Nanobody design against a DUF721 domain-containing protein

The nanobody covered a mostly helical surface on a DUF721 domain-containing protein from Actinomycetota, where aliphatic and aromatic side chains lay among several acidic ones. The target sequence may represent a single domain of the protein. All structures and all changes in binding described here came from computation, not from measurement.

Target sequence: MNANRGPQRIDASLEKLLGNLNAPSVDVLDVIFRAWGSIVGPDLAEHTRPGSIDGDLLTVTADDPTWAAEFRWLEKEVVARLAEATGSDRIHRLHVRVSRGS

Starting nanobody: QVQLVESGGGSVQAGGSLRLSCAASGVTISDFLLGWFRQAPGKQREFVAAIDRSGDDTYYADSVKGRFTITRDNAKNTMYLQMDSLKPEDTAVYYCNAKLLRLGAPTYDYWGQGTQVTVSS

Backbone model:
């Protein structure tokens, strides 16, 4: 066992660089994508999808304005569930947009 | 059992007006976001209008904005779609919709059976 070998992990170095460029953590977005159904529940997961993170803002795409409006109504609870699922309070805001083809 | 029943459809000349109603039974609509959708022959169902629980926030498809007005009357358990300046491209079956989505609790997404609107030139 080599206890004295400890080069910085490449994903930790990349995450630090992306943080300096105000880019989202790959681990946080991957967790959100994989856990979307458990975060928002099955009905919203069928009609919404997470997109991108910019700073503390998560962009979400909804199938039509009625799903978007209901999603926005739930924003505070969704933000809380995002924090639980990711183990991070990085995401504070949601931007909900509507895709074409409802 | 919940039912949403559309009425007020029919045939009208271009430039005319119609008022659709959606009456709910088995549920109190005051808790719901309400909407109208339409489907023309050979097309996908498309969003038309929605109104939030308070009635203060309304949403319209670009193709109907300024011509259609959605309202709700929670006391009558009914919502309406006033359709003015109708065009032949407004011809479709119109469906009412009521949504109540919650996290960690049962959710609801109810639909009516539809009412035909036909606009002739």
């Amino acid at each position: 066992m080599n206890a004295n070998r400890g080069p910085q992990r490449i994903d930790a170095s990349l995450e630090k660089l992306l943080g300096n460029l105000n880019a989202p953590s790959v681990d946080v977005l991957d967790v959100i994508f994989r856990a979307w159904g458990s975060i928002v529940g099955p009905d919203l997961a069928e009609h919404t999808r997470p997109g991108s993170i910019d700073g503390d803002l998560l962009t979400v795409t909804a199938d039509d304005p009625t799903w978007a409006a209901e999603f926005r109504w739930l924003e505070k609870e969704v933000v809380a569930r995002l924090a639980e699922a990711t183990g991070s309070d990085r995401i504070h805001r949601l931007h909900v947009r509507v895709s074409r083809g409802s | 059992q919940v039912q949403l029943v559309e009425s007020g459809g029919g045939s009208v000349q271009a430039g005319g007006s119609l008022r659709l109603s959606c009456a709910a039974s088995g549920v109190t609509i005051s808790d719901f976001l309400l909407g109208w959708f339409r489907q023309a022959p050979g097309k996908q169902r498309e969003f038309v209008a929605a109104i939030d629980r308070s009635g203060d926030d309304t949403y319209y498809a670009d193709s109907v904005k300024g011509r259609f007005t959605i309202t709700r009357d929670n006391a009558k358990n009914t919502m309406y779609l006033q359709m003015d300046s109708l065009k032949p491209e407004d011809t479709a079956v119109y469906y009412c919709n009521a949504k109540l989505l919650r996290l960690g609790a049962p959710t609801y997404d109810y639909w009516g059976q539809g009412t035909q609107v036909t606009v002739s030139s």

Residues are numbered sequentially along each chain, without an antibody numbering scheme. In the starting model, the nanobody's CDR3 reached across target V40, D43, L44, W67, E70, L74, E77, V78 and R81. CDR1 and CDR2 met target T66, A69, E70 and W73, while framework residues F37 and F47 together covered target D64, P65 and T66. Each round made substitutions in the template, meaning the best design so far, and was compared with it. The starting nanobody was the first template.

Round 1. L33Q in CDR1 and L103M in CDR3, made together, came out far behind in the prediction. Binder L33 had rested against target T66, A69 and E70, whereas the longer, polar glutamine kept only E70 and reached toward W73. Binder L103 had sat among target V40, L74, E77, V78 and R81, and methionine gave up E77 and V78. Binder Y59 also lost touch with target A69. Both new side chains are more flexible than leucine and may have fitted their sites less closely, but the loss could not be assigned to either one. The template was unchanged.

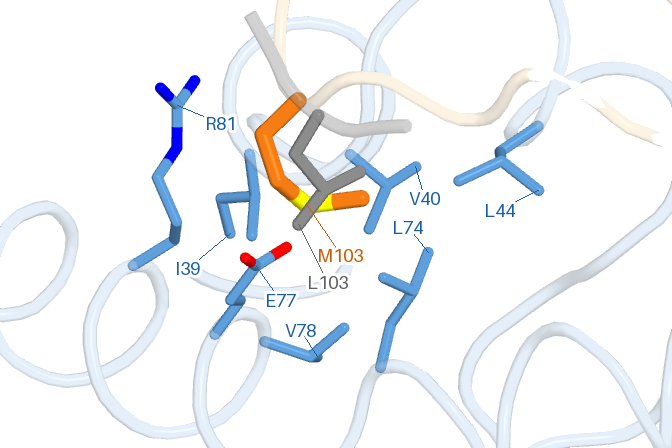
L103M among target V40, L44, L74, E77, V78 and R81, with the old side chain in gray, the new one in orange and the target's residues in blue. In every panel, a dashed line is a polar contact in that particular model; the text counts only contacts that most of the models share.

Round 2. With L100E in CDR3, predicted binding was much weaker. Binder L100 had only grazed target E70, yet the glutamate variant could not be placed on the target with confidence. A new negative charge near E70 may have been repelled, although there was no reliable structure in which to check this. The template kept L100.

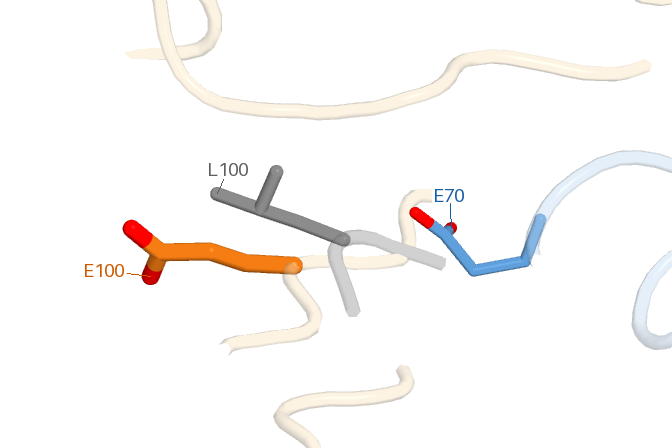
L100E and target E70.

Round 3. K99L, also in CDR3, made the nanobody far less likely to bind, by the model. Binder K99 had donated a hydrogen bond to target T66 and lain along T66, W67 and E70. With leucine there, no dependable binding arrangement emerged. Leucine retains some of lysine's hydrocarbon character but has neither its reach nor its amino group, so the hydrogen bond, and perhaps a positive charge near E70, appeared to matter. The substitution was dropped.

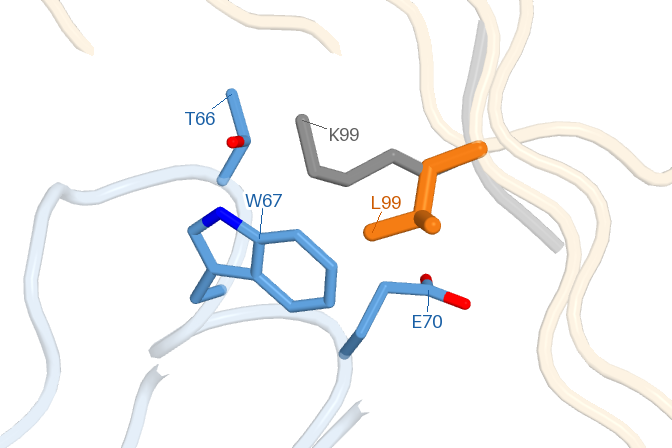
K99L, laid onto the earlier design's pose, with target T66, W67 and E70.

Round 4. The CDR3 substitution T107R fell well behind the template in the prediction. Binder T107 had formed a hydrogen bond with target D43, and the arginine variant had no trustworthy placement. Arginine can pair with aspartate, but it is much longer than threonine. A site within reach of a short hydroxyl side chain may have had no room for it, whatever the attraction between the charges. T107 stayed.

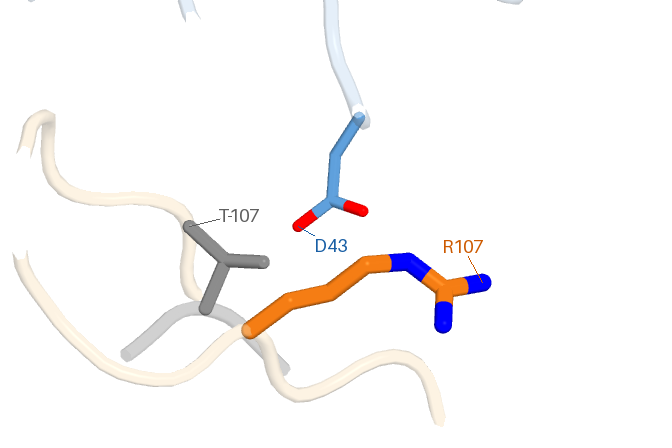
T107R and target D43.

Round 5. L101I in CDR3 gave stronger predicted binding. Both leucine and isoleucine lay against target L44, W67 and E70, and both made a backbone hydrogen bond to E70, so the contacts alone did not explain the gain. Isoleucine branches closer to the backbone, which might have steadied the loop or let a side chain of the same size fit better between target L44 and W67. This variant became the template.

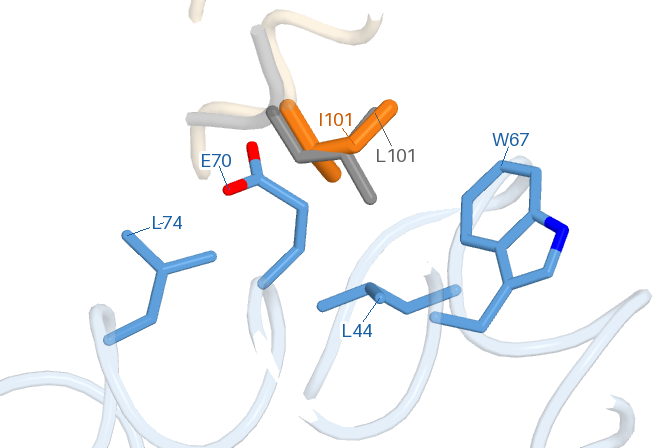
L101I with target L44, W67, E70 and L74.

Round 6. When I101H and L103D were combined in CDR3, the nanobody was much less likely to bind, by the model. Binder I101 had covered target L44 and W67, and L103 had covered the nonpolar V40, L74 and V78, alongside E77 and R81. The double variant could not be positioned reliably. It put polar groups at both of these largely hydrophobic sites, and burying an aspartate, particularly near target E77, would be expected to be costly. The share due to each substitution was unknown, and neither was kept.

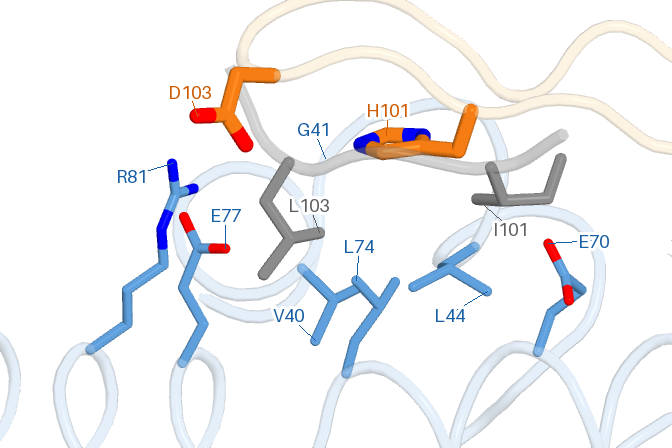
L103D and I101H, laid onto the earlier design's pose, with target V40, L44, E70, L74, E77 and R81.

Round 7. Pairing R53S in CDR2 with G104K in CDR3 left predicted binding far weaker. Binder R53 had formed a salt bridge with target E70 and leaned on W73. Serine lost the salt bridge and only brushed W73. At binder position 104, glycine had been at the fringe of target R81, and lysine made only glancing contact with E77 and R81. The missing salt bridge was a plausible cause, but replacing glycine could also have strained CDR3, and the two effects were not separated. The template stood.

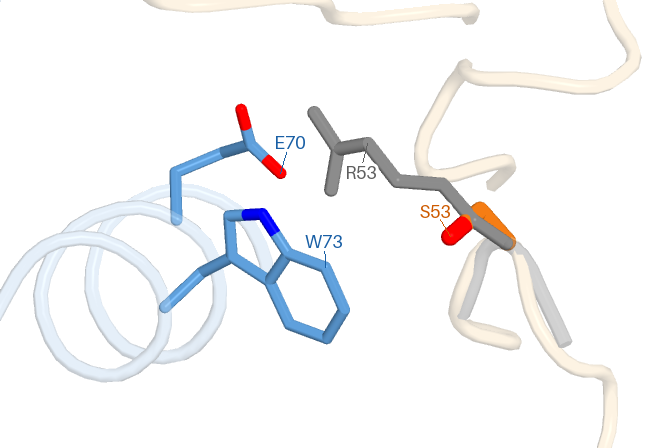
R53S with target E70 and W73.

Round 8. Y59N in CDR2 came out about level with the template in the prediction. The ring of binder Y59 had rested on target A69, while the smaller asparagine left A69 and just reached P65. Giving up this contact at little apparent cost suggested that position 59 contributed only modestly. With no gain from the change, the template retained Y59.

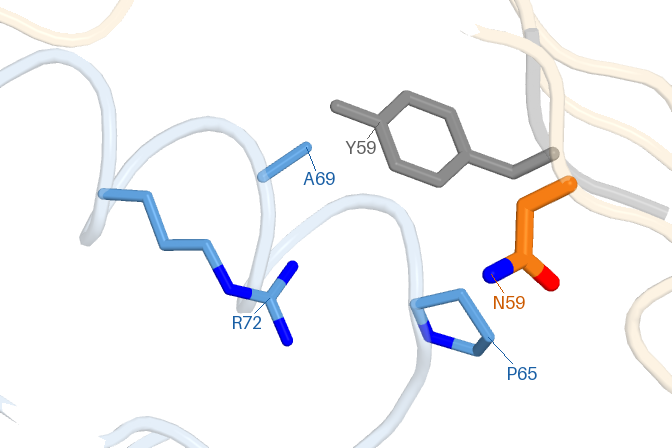
Y59N with target P65, A69 and R72.

Round 9. L103I in CDR3 came out ahead in the prediction. Isoleucine kept leucine's contacts with target V40, L74, E77 and R81, and exchanged V78 for L44. Target L44 was thus covered by both I101 and I103 of the binder. The different branching probably knitted these side chains into a more continuous hydrophobic cluster without adding bulk or polarity. I103 joined I101 in the new template.

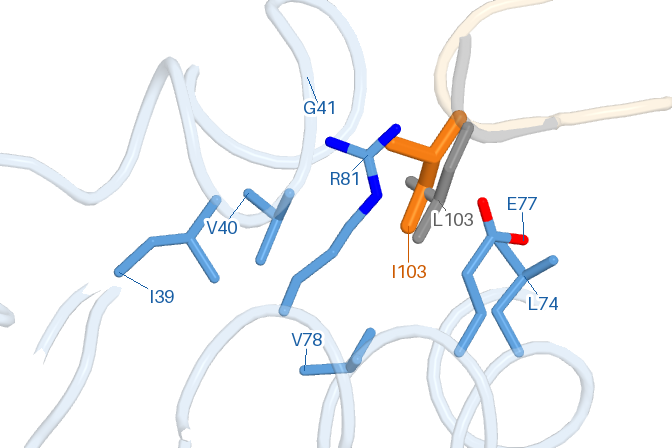
L103I with target I39, V40, G41, L74, E77, V78 and R81.

Round 10. K99L together with D109V, both in CDR3, gave much weaker predicted binding. In the template, binder K99 still made its hydrogen bond to target T66 and lay along W67 and E70, while D109 had only marginal contact with W67. The model found no convincing complex for the variant. K99L alone had done the same in round 3, so it was probably sufficient here. Valine, a nonpolar neighbor for target W67, did not make up for it, and its own effect remained unknown. Both substitutions were discarded.

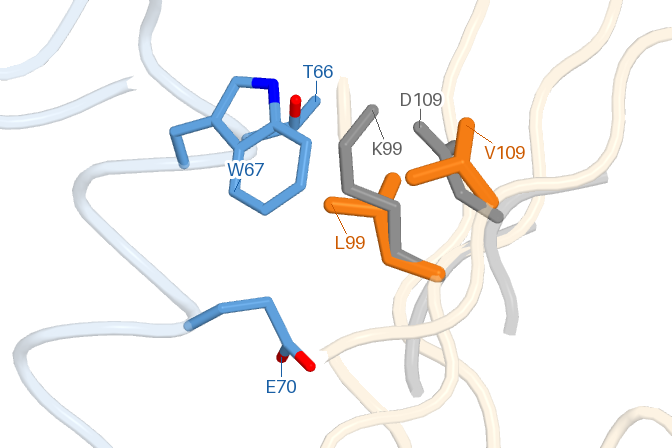
K99L and D109V, laid onto the earlier design's pose, with target T66, W67 and E70.

Round 11. With L33T in CDR1 and T107S in CDR3, the nanobody was more likely to bind, by the model. Threonine at binder position 33 kept contact with target T66 and E70, let go of A69, and added a hydrogen bond to E70 that leucine's side chain could not have made. Serine at 107 preserved the hydrogen bond to target D43 but not threonine's additional packing against it. Nearby, binder Y59 shifted from target A69 to P65, and binder F47 lost contact with target T66. The new hydrogen bond was an attractive explanation, though neither substitution was tested alone. Both were carried into the template.

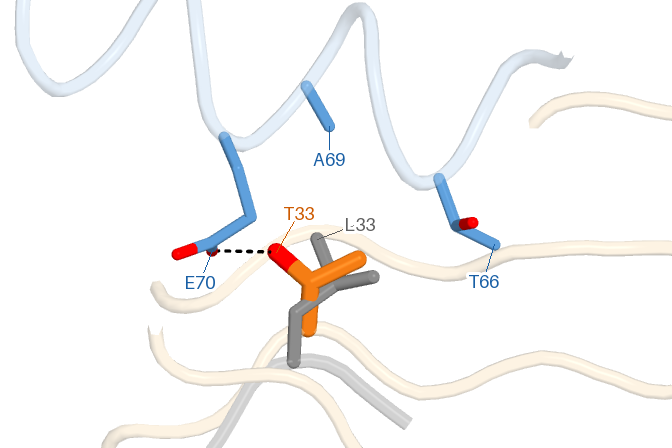
L33T with target T66, A69 and E70.

Round 12. Predicted binding was weaker with I101R in CDR3. Arginine kept the contacts with target L44, W67 and E70, as well as the backbone hydrogen bond, and it added a salt bridge to target D43. Binder T33 also picked up target A69. However, binder S107 lost its hydrogen bond to D43, so the salt bridge replaced an existing interaction. A long, charged side chain probably also suited the surface of L44 and W67 less well than a compact aliphatic one. I101 was retained.

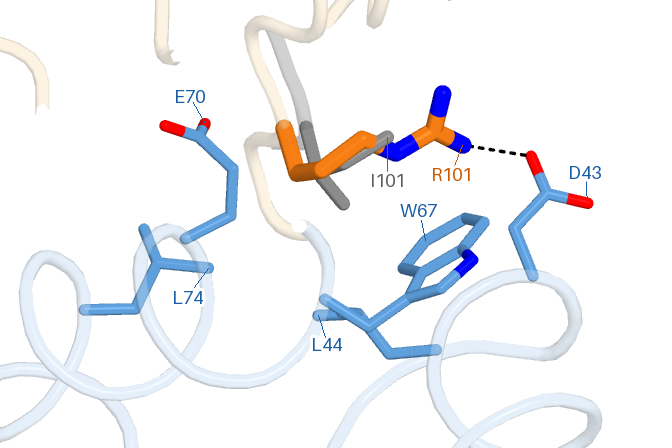
I101R with target D43, L44, W67, E70 and L74.

Round 13. L100S in CDR3 left predicted binding essentially unchanged. Serine, like leucine, only skimmed target E70, and binder S107 gained some packing against target D43. Position 100 therefore seemed not to need a large hydrophobic side chain. This supported the inference that the trouble with glutamate in round 2 lay in its charge rather than in the removal of leucine. The template was left as it was.

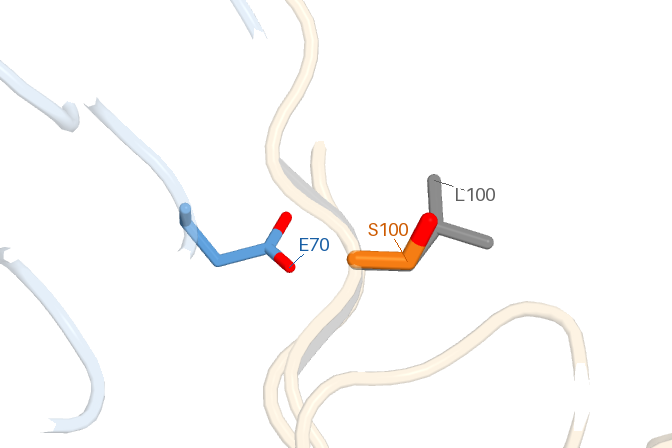
L100S and target E70.

Round 14. I101D in CDR3 finished behind in the prediction. Aspartate still touched target L44, W67 and E70 and kept the backbone hydrogen bond, but it brought a negative charge close to both target D43 and E70. Binder I103 also lost its contact with target L44. Repulsion and a loosened hydrophobic cluster were the likely costs. Since arginine had also trailed here, the site seemed to prefer a nonpolar side chain to either charge. The template again kept I101.

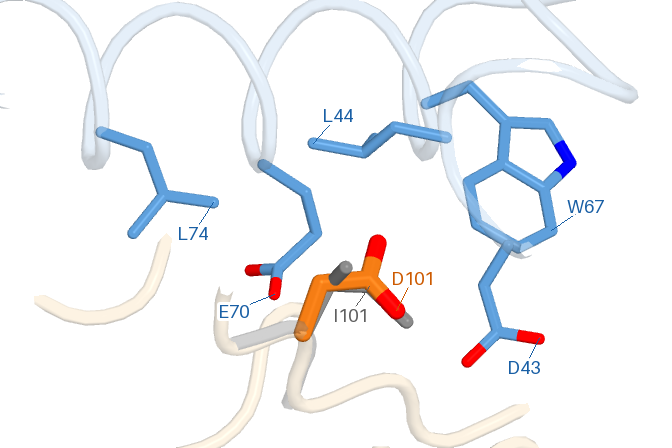
I101D with target D43, L44, W67, E70 and L74.

Round 15. T33N in CDR1 made predicted binding much weaker. Asparagine still touched target E70 and formed a hydrogen bond with it, but lost threonine's contact with target T66, while binder F47 regained contact there. A hydrogen bond to E70 was apparently not enough. Leucine and threonine both offered nonpolar surface to T66, whereas asparagine, like glutamine in the double variant of round 1, did not reach it. That contact may have been important, although so small a change did not fully account for so large a drop. T33 stayed.

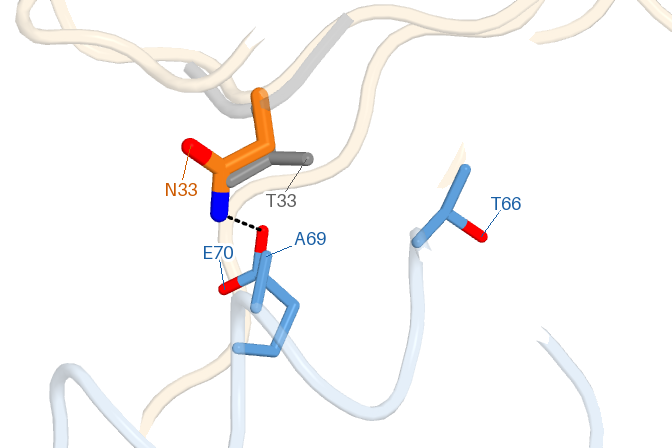
T33N with target T66, A69 and E70.

Round 16. The nanobody was less likely to bind, by the model, with I101F in CDR3. Phenylalanine kept target W67 and the backbone hydrogen bond to E70, but lay against D43 and no longer packed with L44 or E70. Binder I103 lost target L44 as well, and binder S107 lost its hydrogen bond to target D43. The ring was probably too bulky for the space isoleucine had filled, so hydrophobicity alone did not suffice. The substitution was not adopted.

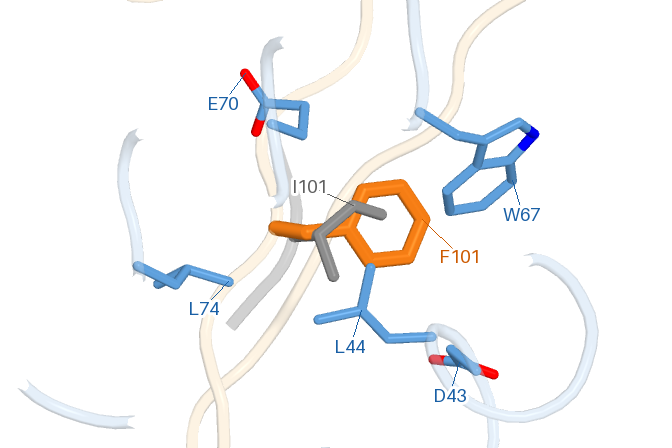
I101F with target D43, L44, W67, E70 and L74.

The best design overall was the template from round 11, which carried L33T, L101I, L103I and T107S. It came out far ahead of the starting nanobody in the prediction, and its interface was modelled with confidence.

Final nanobody: QVQLVESGGGSVQAGGSLRLSCAASGVTISDFTLGWFRQAPGKQREFVAAIDRSGDDTYYADSVKGRFTITRDNAKNTMYLQMDSLKPEDTAVYYCNAKLIRIGAPSYDYWGQGTQVTVSS

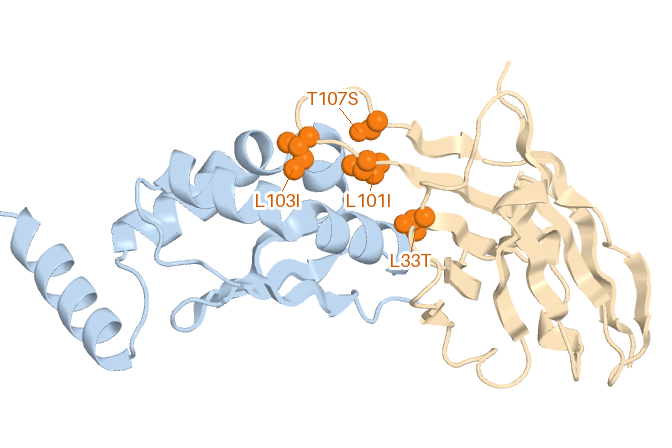
The whole final complex, with the target in pale blue, the nanobody in pale orange and the side chains that differ from the start as orange spheres.

Taken together, the predictions favored compact, branched aliphatic side chains over the target's hydrophobic patch. Isoleucine did best at binder position 101, against target L44 and W67, and at 103, against V40, L44 and L74. Around that patch, target E70 was the main polar partner, taking a salt bridge from binder R53, a hydrogen bond from T33 and a backbone hydrogen bond from I101. The favored design also had lysine at 99, bonded to target T66, and a small hydroxyl side chain at 107 for target D43. Threonine at 33 combined its hydrogen bond with packing against T66. Binder F37 and F47 covered target D64 to T66 but were never varied, and positions 59 and 100 each tolerated a smaller, neutral polar residue.

The predictions disfavored new acidic residues near target D43 and E70, a charged or aromatic side chain at binder position 101, arginine at 107, asparagine at 33 and leucine in place of K99. Glutamine at 33, methionine or aspartate at 103 and the loss of R53 also appeared in designs with much weaker predicted binding, though only alongside other substitutions.